# Interface substitutions in a minibinder against a DUF2577 family protein

Target, a DUF2577 family protein from Bacillales (possibly a single domain of it): MMEGTGASRLYQLLGGNSSPSGVDIKRAVIKSLPPEISVQVDGDSIDTPSEGIIVAEHLLEHKRTISFTGGTVSGQVQDTYTGGGDLRSLEIIDGELTFKCDLKVDDPVIVAVANDGQMIYVLDKAVV

Starting binder, 74 residues: SLPLSESEIIAAAIEIRKLVAQRNPDAIVSLEVEDDKLVIEFKNGRRVEIDVRDPADFEAKKAEVLAVVDEINQ

The predicted pose of the binder on its target:
């Protein structure tokens, strides 16, 4: 008699040939913004409250470090046998770029609906 | 029109920072992105908004940015 492993039993419990715990890709509309984000998934009559919503970082306010070499007070670097030349210098300039929240009320978004509708992942804005 | 990627906006921000740094590395107080516009705040309180999707606006606003830096340097 052969018993399945834990994973095999779970697969059989979930129905084998279907995706009983699958993720649905749907459209939704932003109904309120952080800190209490809410969305209404197309086809639903009520809004999903913030506790069940996870939003992709790029849609929310976030910061990126931007760096470049330059701001050239120092000139071109040149190496010569005669010992002449400018001091080699490289200035790394760091900065911060703040991306403000990209979402607005009534924005159409693409969502993944998981865990029997208990979890909604806001993936990106939809272009209509 | 298609939305801009973060890398495209970052590249535009870097170009502006390089342009300003050549004249005054301390002139910019903040760089923000809102509604696909790069918003630059200068230490003298001036602000310039650049529509990164619009090449003509981008070039015109570079001139405005340099004018603001020249005001700061006076």
């Amino acid at each position: 008699m052969m018993e399945g492993t834990g994973a095999s039993r779970l697969y059989q419990l979930l129905g084998g040939n279907s995706s009983p715990s699958g993720v649905d890709i749907k459209r939704a509309v932003i109904k309120s913004l952080p800190p209490e984000i809410s969305v209404q998934v197309d086809g639903d009559s009520i809004d999903t409250p913030s506790e069940g919503i996870i939003v992709a970082e790029h849609l929310l306010e976030h910061k990126r470090t931007i760096s470049f070499t330059g701001g050239t007070v120092s000139g071109q670097v040149q190496d010569t046998y005669t010992g002449g030349g400018d001091l080699r210098s490289l200035e790394i300039i760091d900065g911060e770029l703040t991306f403000k929240c990209d979402l607005k009320v009534d924005d159409p978004v693409i969502v993944a609906v998981a865990n029997d509708g208990q979890m909604i992942y806001v993936l990106d804005k939809a272009v209509v | 029109s298609l939305p801009l990627s973060e890398s495209e906006i970052i590249a535009a921000a870097i170009e502006i920072r390089k342009l300003v740094a050549q004249r005054n590395p301390d002139a910019i107080v903040s760089l923000e992105v809102e509604d696909d516009k790069l918003v630059i705040e200068f230490k003298n309180g001036r602000r310039v908004e650049i529509d990164v999707r619009d090449p003509a606006d981008f070039e015109a606003k570079k001139a405005e940015v340099l004018a603001v830096v020249d005001e700061i340097n006076q």

The site lay mainly on target strands bearing the hydrophobic residues I66, F68, L97 and F99, flanked by H62, R64, K100 and K104. The binder laid its first helix across this surface and paired its first strand with the target backbone at T98 and K100. All structures and binding changes described here were predicted by computation, not measured. Each mutant was built from and compared with the reference, the best design so far, which was initially the starting binder.

## 1. I14S/V33L

Predicted affinity fell sharply for I14S/V33L. In the reference, binder I14 rested against target F68, while V33 touched target L97 and F99 and hydrogen-bonded through its backbone to T98 and K100. Leucine favors strands less than valine does and may have disturbed this pairing, but the mutant could not be placed reliably on the target.

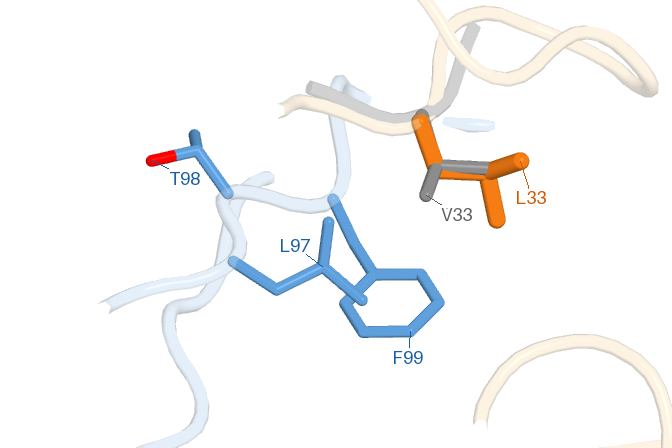
V33L beside target L97, T98 and F99, overlaid on the reference pose, with the old side chain gray, the new one orange and target residues blue. Here and below, any dashes link polar atoms that lie close in one sampled model; the text follows the consensus of the predictions, so the two can differ.

## 2. A13L/L38I

The A13L/L38I mutant was far less likely to bind, by the model, and its position on the target was uncertain. Binder A13 had sat against target L97, which L38, on the second strand, only grazed. Leucine may have been too large for the space alanine occupied.

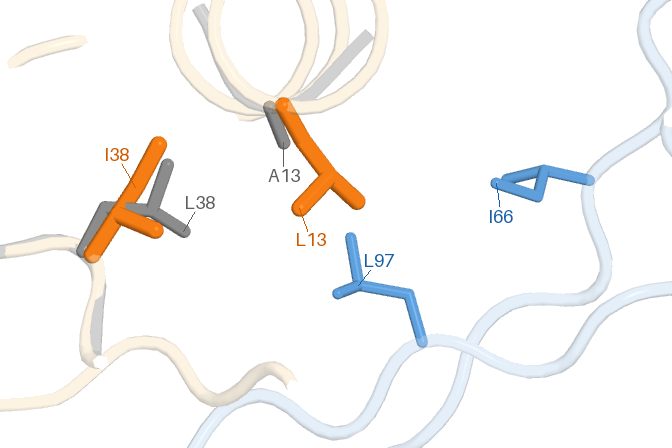
A13L and L38I with target I66 and L97.

## 3. E6I/K18E

E6I/K18E came out far behind in the prediction, with no dependable binding geometry. Binder E6 had formed a hydrogen bond with target H62 and a salt bridge with R64, while also touching F99. Isoleucine can make neither polar interaction. K18E simultaneously reversed the charge of a helix residue lying against target F68, so either substitution could have contributed.

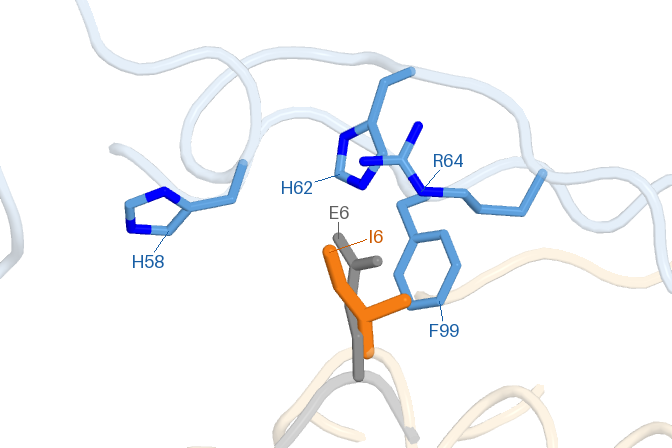
E6I overlaid on the reference pose near target H58, H62, R64 and F99.

## 4. E6W/V33I/E34N/D35P

Together, E6W/V33I/E34N/D35P were predicted to weaken binding greatly. Tryptophan removed the carboxylate that had engaged target H62 and R64. The other substitutions altered the pairing strand and following loop, where binder E34 had touched target K100 and D35 had formed a salt bridge with K104. No convincing complex emerged to separate these effects.

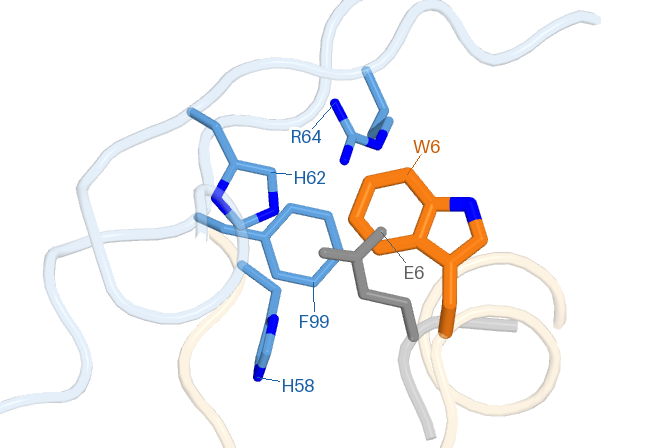
E6W overlaid on the reference pose near target H58, H62, R64 and F99.

## 5. E6K/R17K/L31I/E34R

With E6K/R17K/L31I/E34R, predicted affinity dropped steeply and the binding mode was unresolved. Positive charges replaced the binder glutamates that had faced target R64 and K100, making repulsion a plausible cause. Also changed were binder R17, which had lain across target I66 and F68 and hydrogen-bonded to the D94 backbone, and L31, whose backbone had paired with T98.

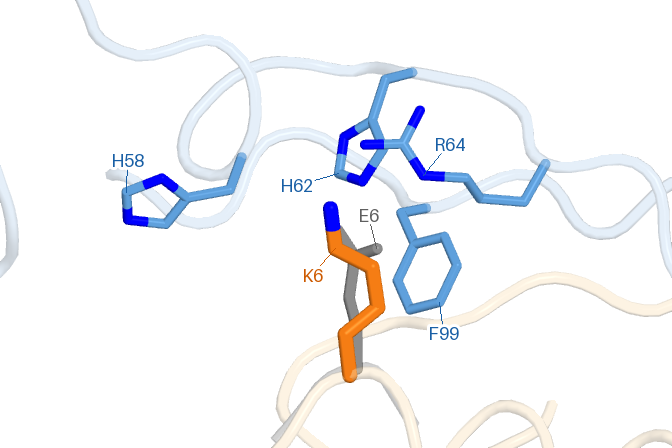
E6K overlaid on the reference pose near target H58, H62, R64 and F99.

## 6. E34Y/D35E

E34Y/D35E came out behind the reference in the prediction. Binder Y34 still touched target K100, and the longer E35 kept the salt bridge to K104 while also packing against it. Binder E32 gained contact with K100 as well. These retained and added contacts did not account for the decline.

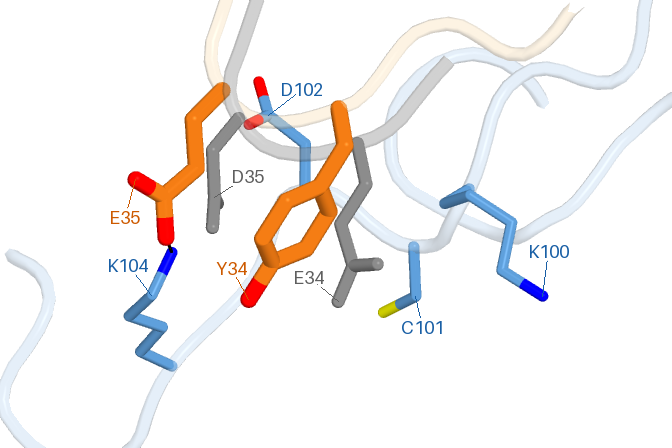
E34Y and D35E with target K100, C101, D102 and K104.

## 7. I14L/A21P

The model made I14L/A21P much less likely to bind and found no trustworthy placement for it. Binder I14 had contacted target F68, whereas A21 had only brushed F68 and I93. Proline lacks the backbone amide hydrogen used in helical hydrogen bonding, so A21P may have distorted the helix, although I14L could not be excluded.

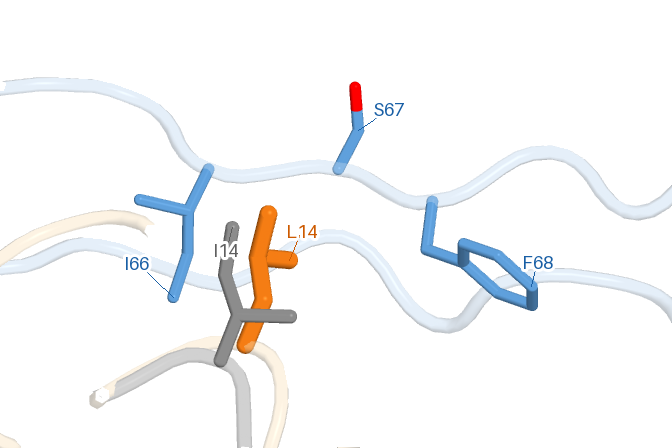
I14L with target I66, S67 and F68.

## 8. K18M/E32M

Predicted affinity fell with K18M/E32M. On the binder helix, M18 kept the lysine's contact with target F68 and also reached V73 and L90. On the strand, M32 remained as marginal to target L97, T98 and K100 as glutamate had been. Wider hydrophobic contact thus accompanied a poorer prediction, for no evident reason.

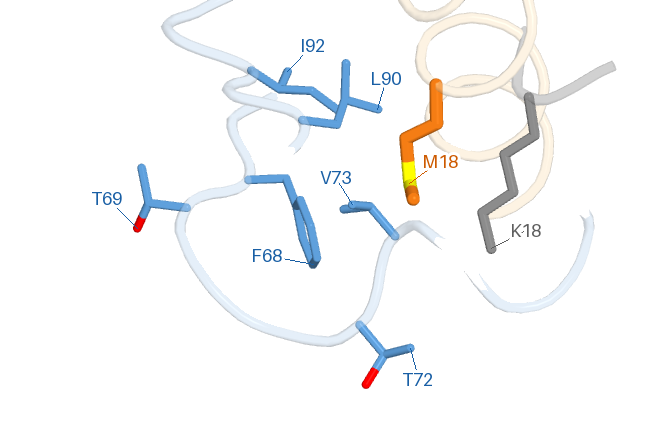
K18M with target F68, T69, T72, V73, L90 and I92.

## 9. A13G/L31A

A13G/L31A was predicted to weaken binding, and its docking was uncertain. Glycine removed the methyl group that had met target L97 and may have loosened the binder helix. Alanine could in principle keep the backbone bond from binder position 31 to target T98, but it supports a strand less well than leucine.

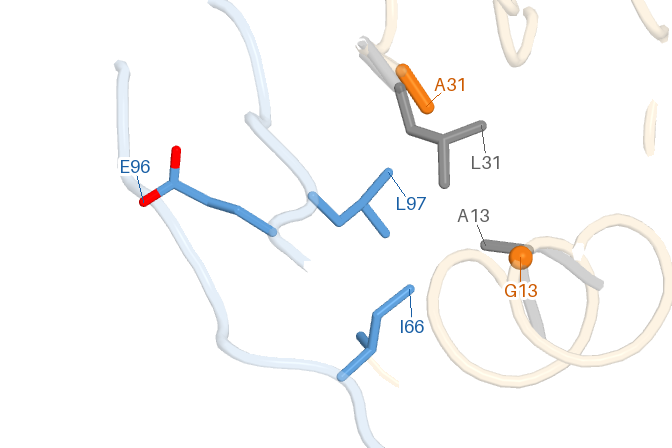
L31A and A13G overlaid on the reference pose near target I66, E96 and L97.

## 10. A13I/E34W

A large loss of predicted affinity followed A13I/E34W, which gave no reliable complex. Both substitutions added bulk, against target L97 and K100 respectively. Leucine, glycine and isoleucine at binder position 13 had now all appeared in poorer mutants, suggesting a close fit for alanine, although none was tested alone.

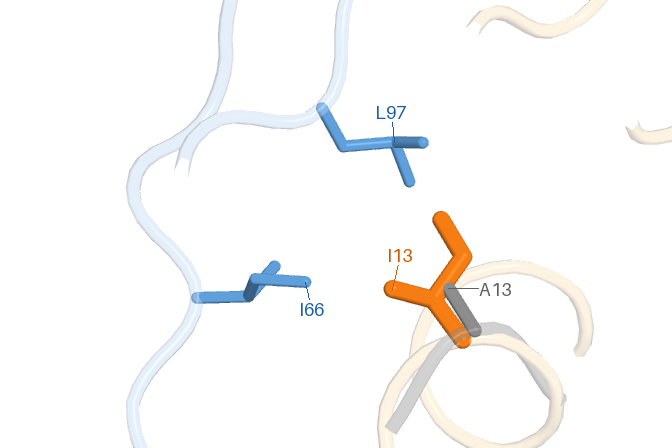
A13I overlaid on the reference pose near target I66 and L97.

## 11. E6P/R17N

E6P/R17N finished far behind in the prediction, without a well-defined position on the target. Proline could not reproduce the polar bonds from binder E6 to target H62 and R64. Asparagine was probably too short to span target I66, F68 and D94 as R17 had, so both ends of the helical contact may have suffered.

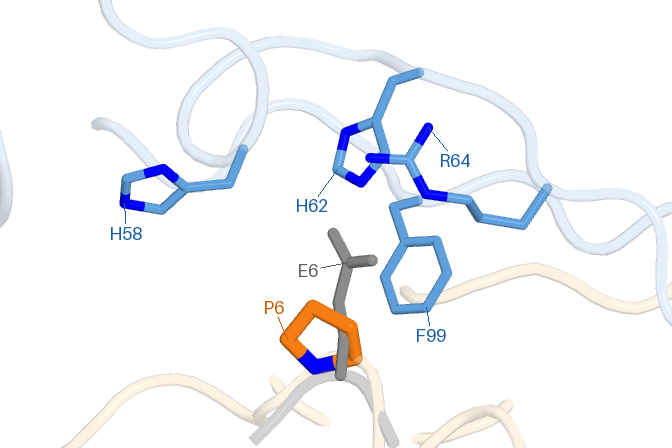
E6P overlaid on the reference pose near target H58, H62, R64 and F99.

## 12. R17K/D35S

R17K/D35S left predicted affinity essentially unchanged, and the reference was kept. Binder K17 touched target I93, giving up the arginine's contacts with I66, F68 and the D94 backbone. S35 lost the salt bridge and only skimmed target K104. Neither original polar interaction appeared essential, unless the two substitutions offset each other.

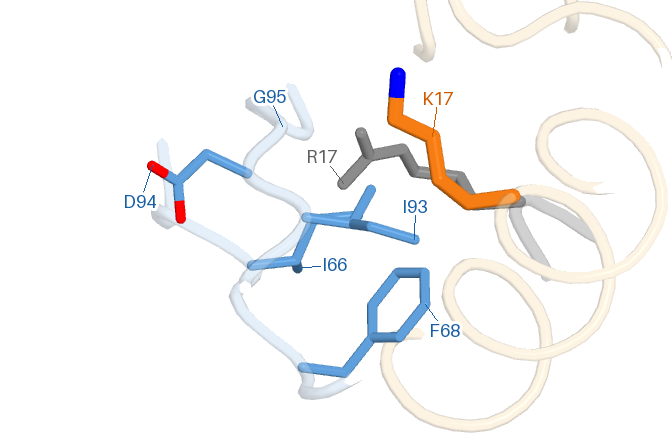
R17K with target I66, F68, I93, D94 and G95.

## 13. R17F/A21P/E32Y/D35Q

By the model, R17F/A21P/E32Y/D35Q was less likely to bind, and its placement remained doubtful. The binder gained aromatic rings at position 17, previously against target I66 and F68, and at the peripheral position 32, and lost the charge facing target K104. Proline in the helix was again a plausible liability, but no substitution could be singled out.

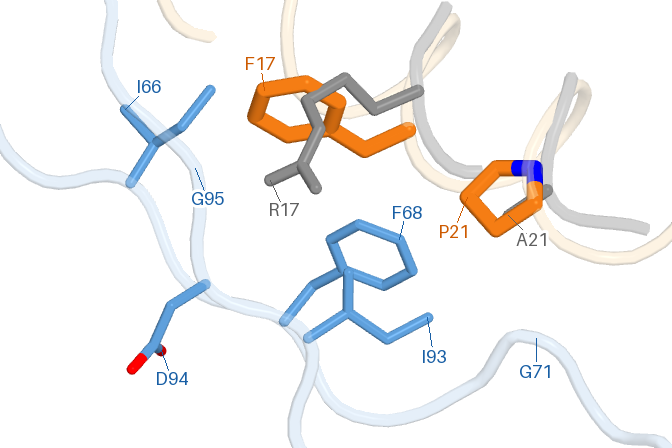
R17F and A21P overlaid on the reference pose near target I66, F68, G71, I93, D94 and G95.

## 14. I14T/R17F

Predicted affinity rose sharply with I14T/R17F, which became the reference. Binder F17 lost the hydrogen bond to the target D94 backbone but lay against I66, F68, I93, D94 and G95. T14 gave up the isoleucine's contact with target F68 and only grazed I66 and S67, while binder A21 and Q22 now met F68. Elsewhere, binder E6 stopped packing against target H62 but kept its hydrogen bond, and D35 approached the like-charged D102.

The ring plausibly suited this largely nonpolar patch, with the smaller threonine perhaps making room. Because R17F had also appeared in the poorer mutant 13, the gain could be assigned only to the pair.

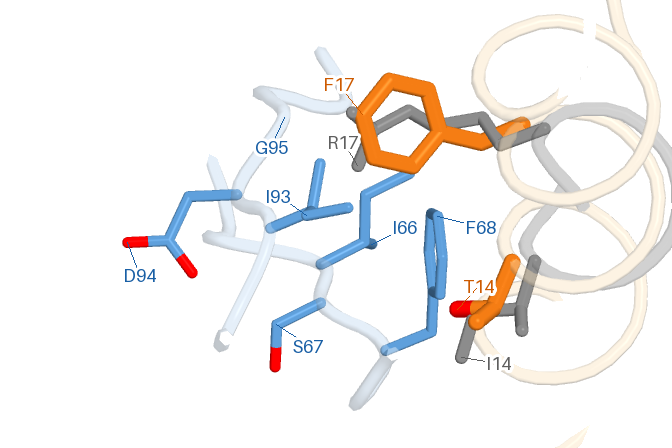
R17F and I14T with target I66, S67, F68, I93, D94 and G95.

## 15. E8Q/T14I/K18M/A56E

E8Q/T14I/K18M/A56E fell far behind the new reference in the prediction and could not be docked with confidence. Binder E8 and A56 had made no consistent target contact, whereas K18 had rested on target F68. Restoring isoleucine at position 14 may have crowded the arrangement around binder F17, but K18M had also featured in an earlier decline.

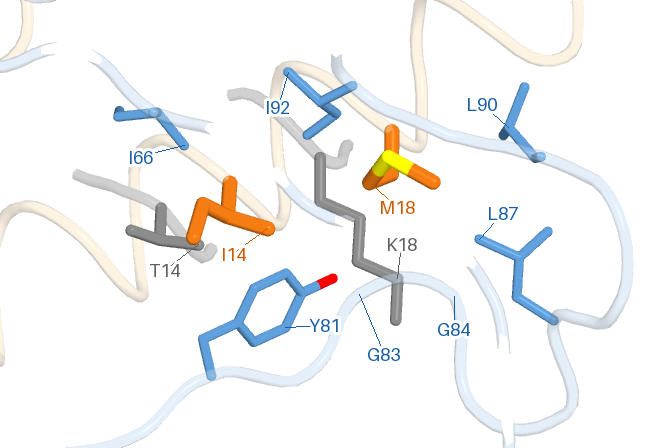
K18M and T14I with target I66, Y81, G83, G84, L87, L90 and I92.

## 16. L31N/V33T

L31N/V33T was predicted to weaken binding severely, leaving no credible binding mode. In the reference, both binder residues touched target L97, V33 also touched F99, and their backbones paired with the target strand. Polar side chains probably suited this surface poorly, even though threonine closely matches valine in shape.

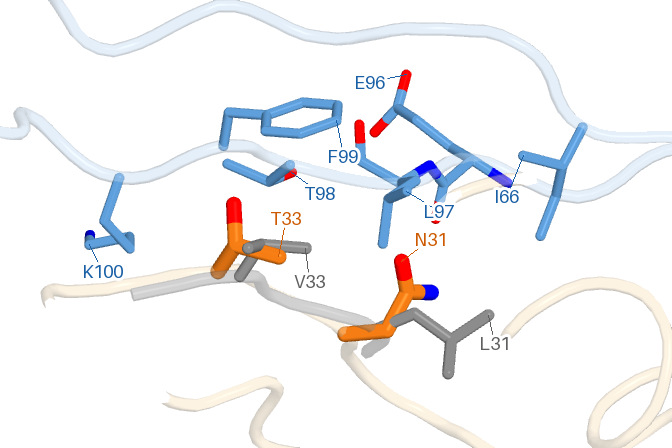
V33T and L31N overlaid on the reference pose near target I66, E96, L97, T98, F99 and K100.

## 17. E6Y/K18Q

For E6Y/K18Q, predicted affinity declined. Binder Y6 kept a hydrogen bond to target H62 and lay against H62, R64 and F99, but the salt bridge to R64 disappeared, as did the contact between binder I10 and R64. Q18 still touched target F68. Loss of the negative charge was a reasonable explanation, consistent with every earlier replacement of E6.

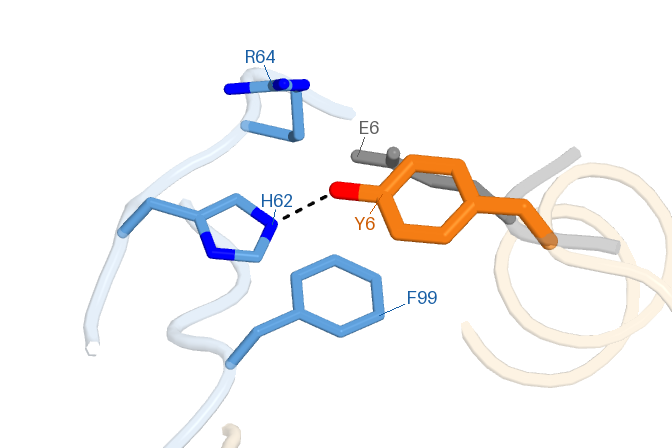
E6Y with target H62, R64 and F99.

## 18. A12Q/A21Y/E34Q/D35F

A12Q/A21Y/E34Q/D35F came out ahead in the prediction and became the reference. Binder Y21 extended the alanine's contact with target F68 to include I93, while Q22 lost touch with F68. Q34 stayed against target K100 and added a hydrogen bond to the C101 backbone. F35 packed against target D102 and K104, sacrificing the salt bridge but removing an acid from beside D102. Q12, like A12, made no consistent contact. Added aromatic packing, the new hydrogen bond and reduced repulsion could each have helped.

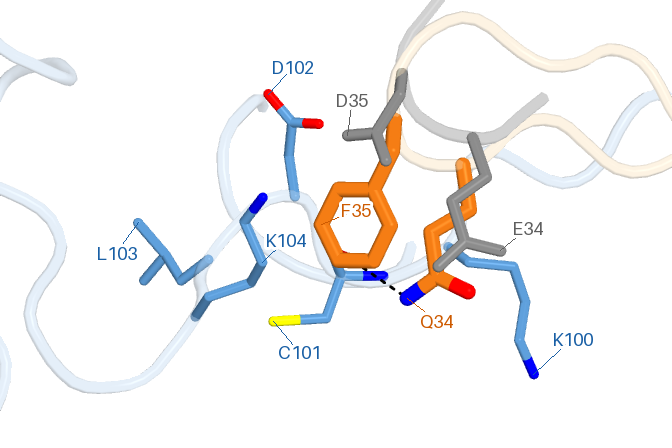
D35F and E34Q with target K100, C101, D102, L103 and K104.

## The final design and what the target favors

The best design overall carried A12Q/I14T/R17F/A21Y/E34Q/D35F. It came out far ahead of the starting binder in the prediction, with a confidently modelled interface.

Final binder: SLPLSESEIIAQATEIFKLVYQRNPDAIVSLEVQFDKLVIEFKNGRRVEIDVRDPADFEAKKAEVLAVVDEINQ

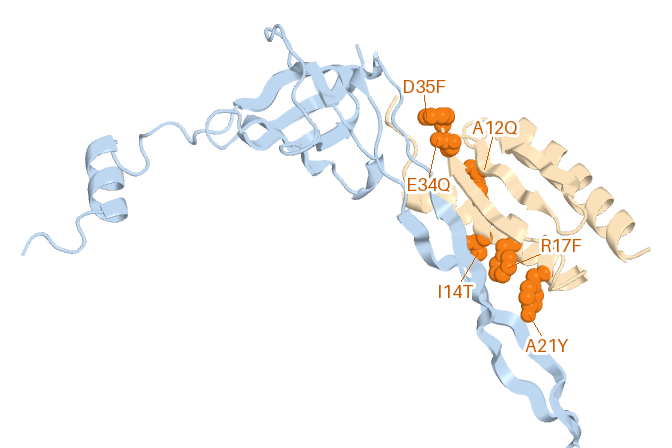
The final complex, with the target pale blue, the binder pale orange and side chains that differ from the start as orange spheres.

The predictions favored a hydrophobic center, with binder I9 and I10 against target F99, a small A13 against L97, and nonpolar L31 and V33 on the strand pairing with T98 and K100. At one edge, they favored an acidic E6 facing target H62 and R64. At the target F68 and I93 patch, they favored aromatic F17 and Y21, alongside a small T14 and the retained K18. Near target K100 to K104, they favored the neutral amide of Q34 and the ring of F35.

Because substitutions were always combined, these preferences remained inferences. The predictions argued against removing the charge at binder position 6, resizing A13, making positions 31 and 33 polar, putting proline in the helix, or assuming that extra contact alone would improve a design.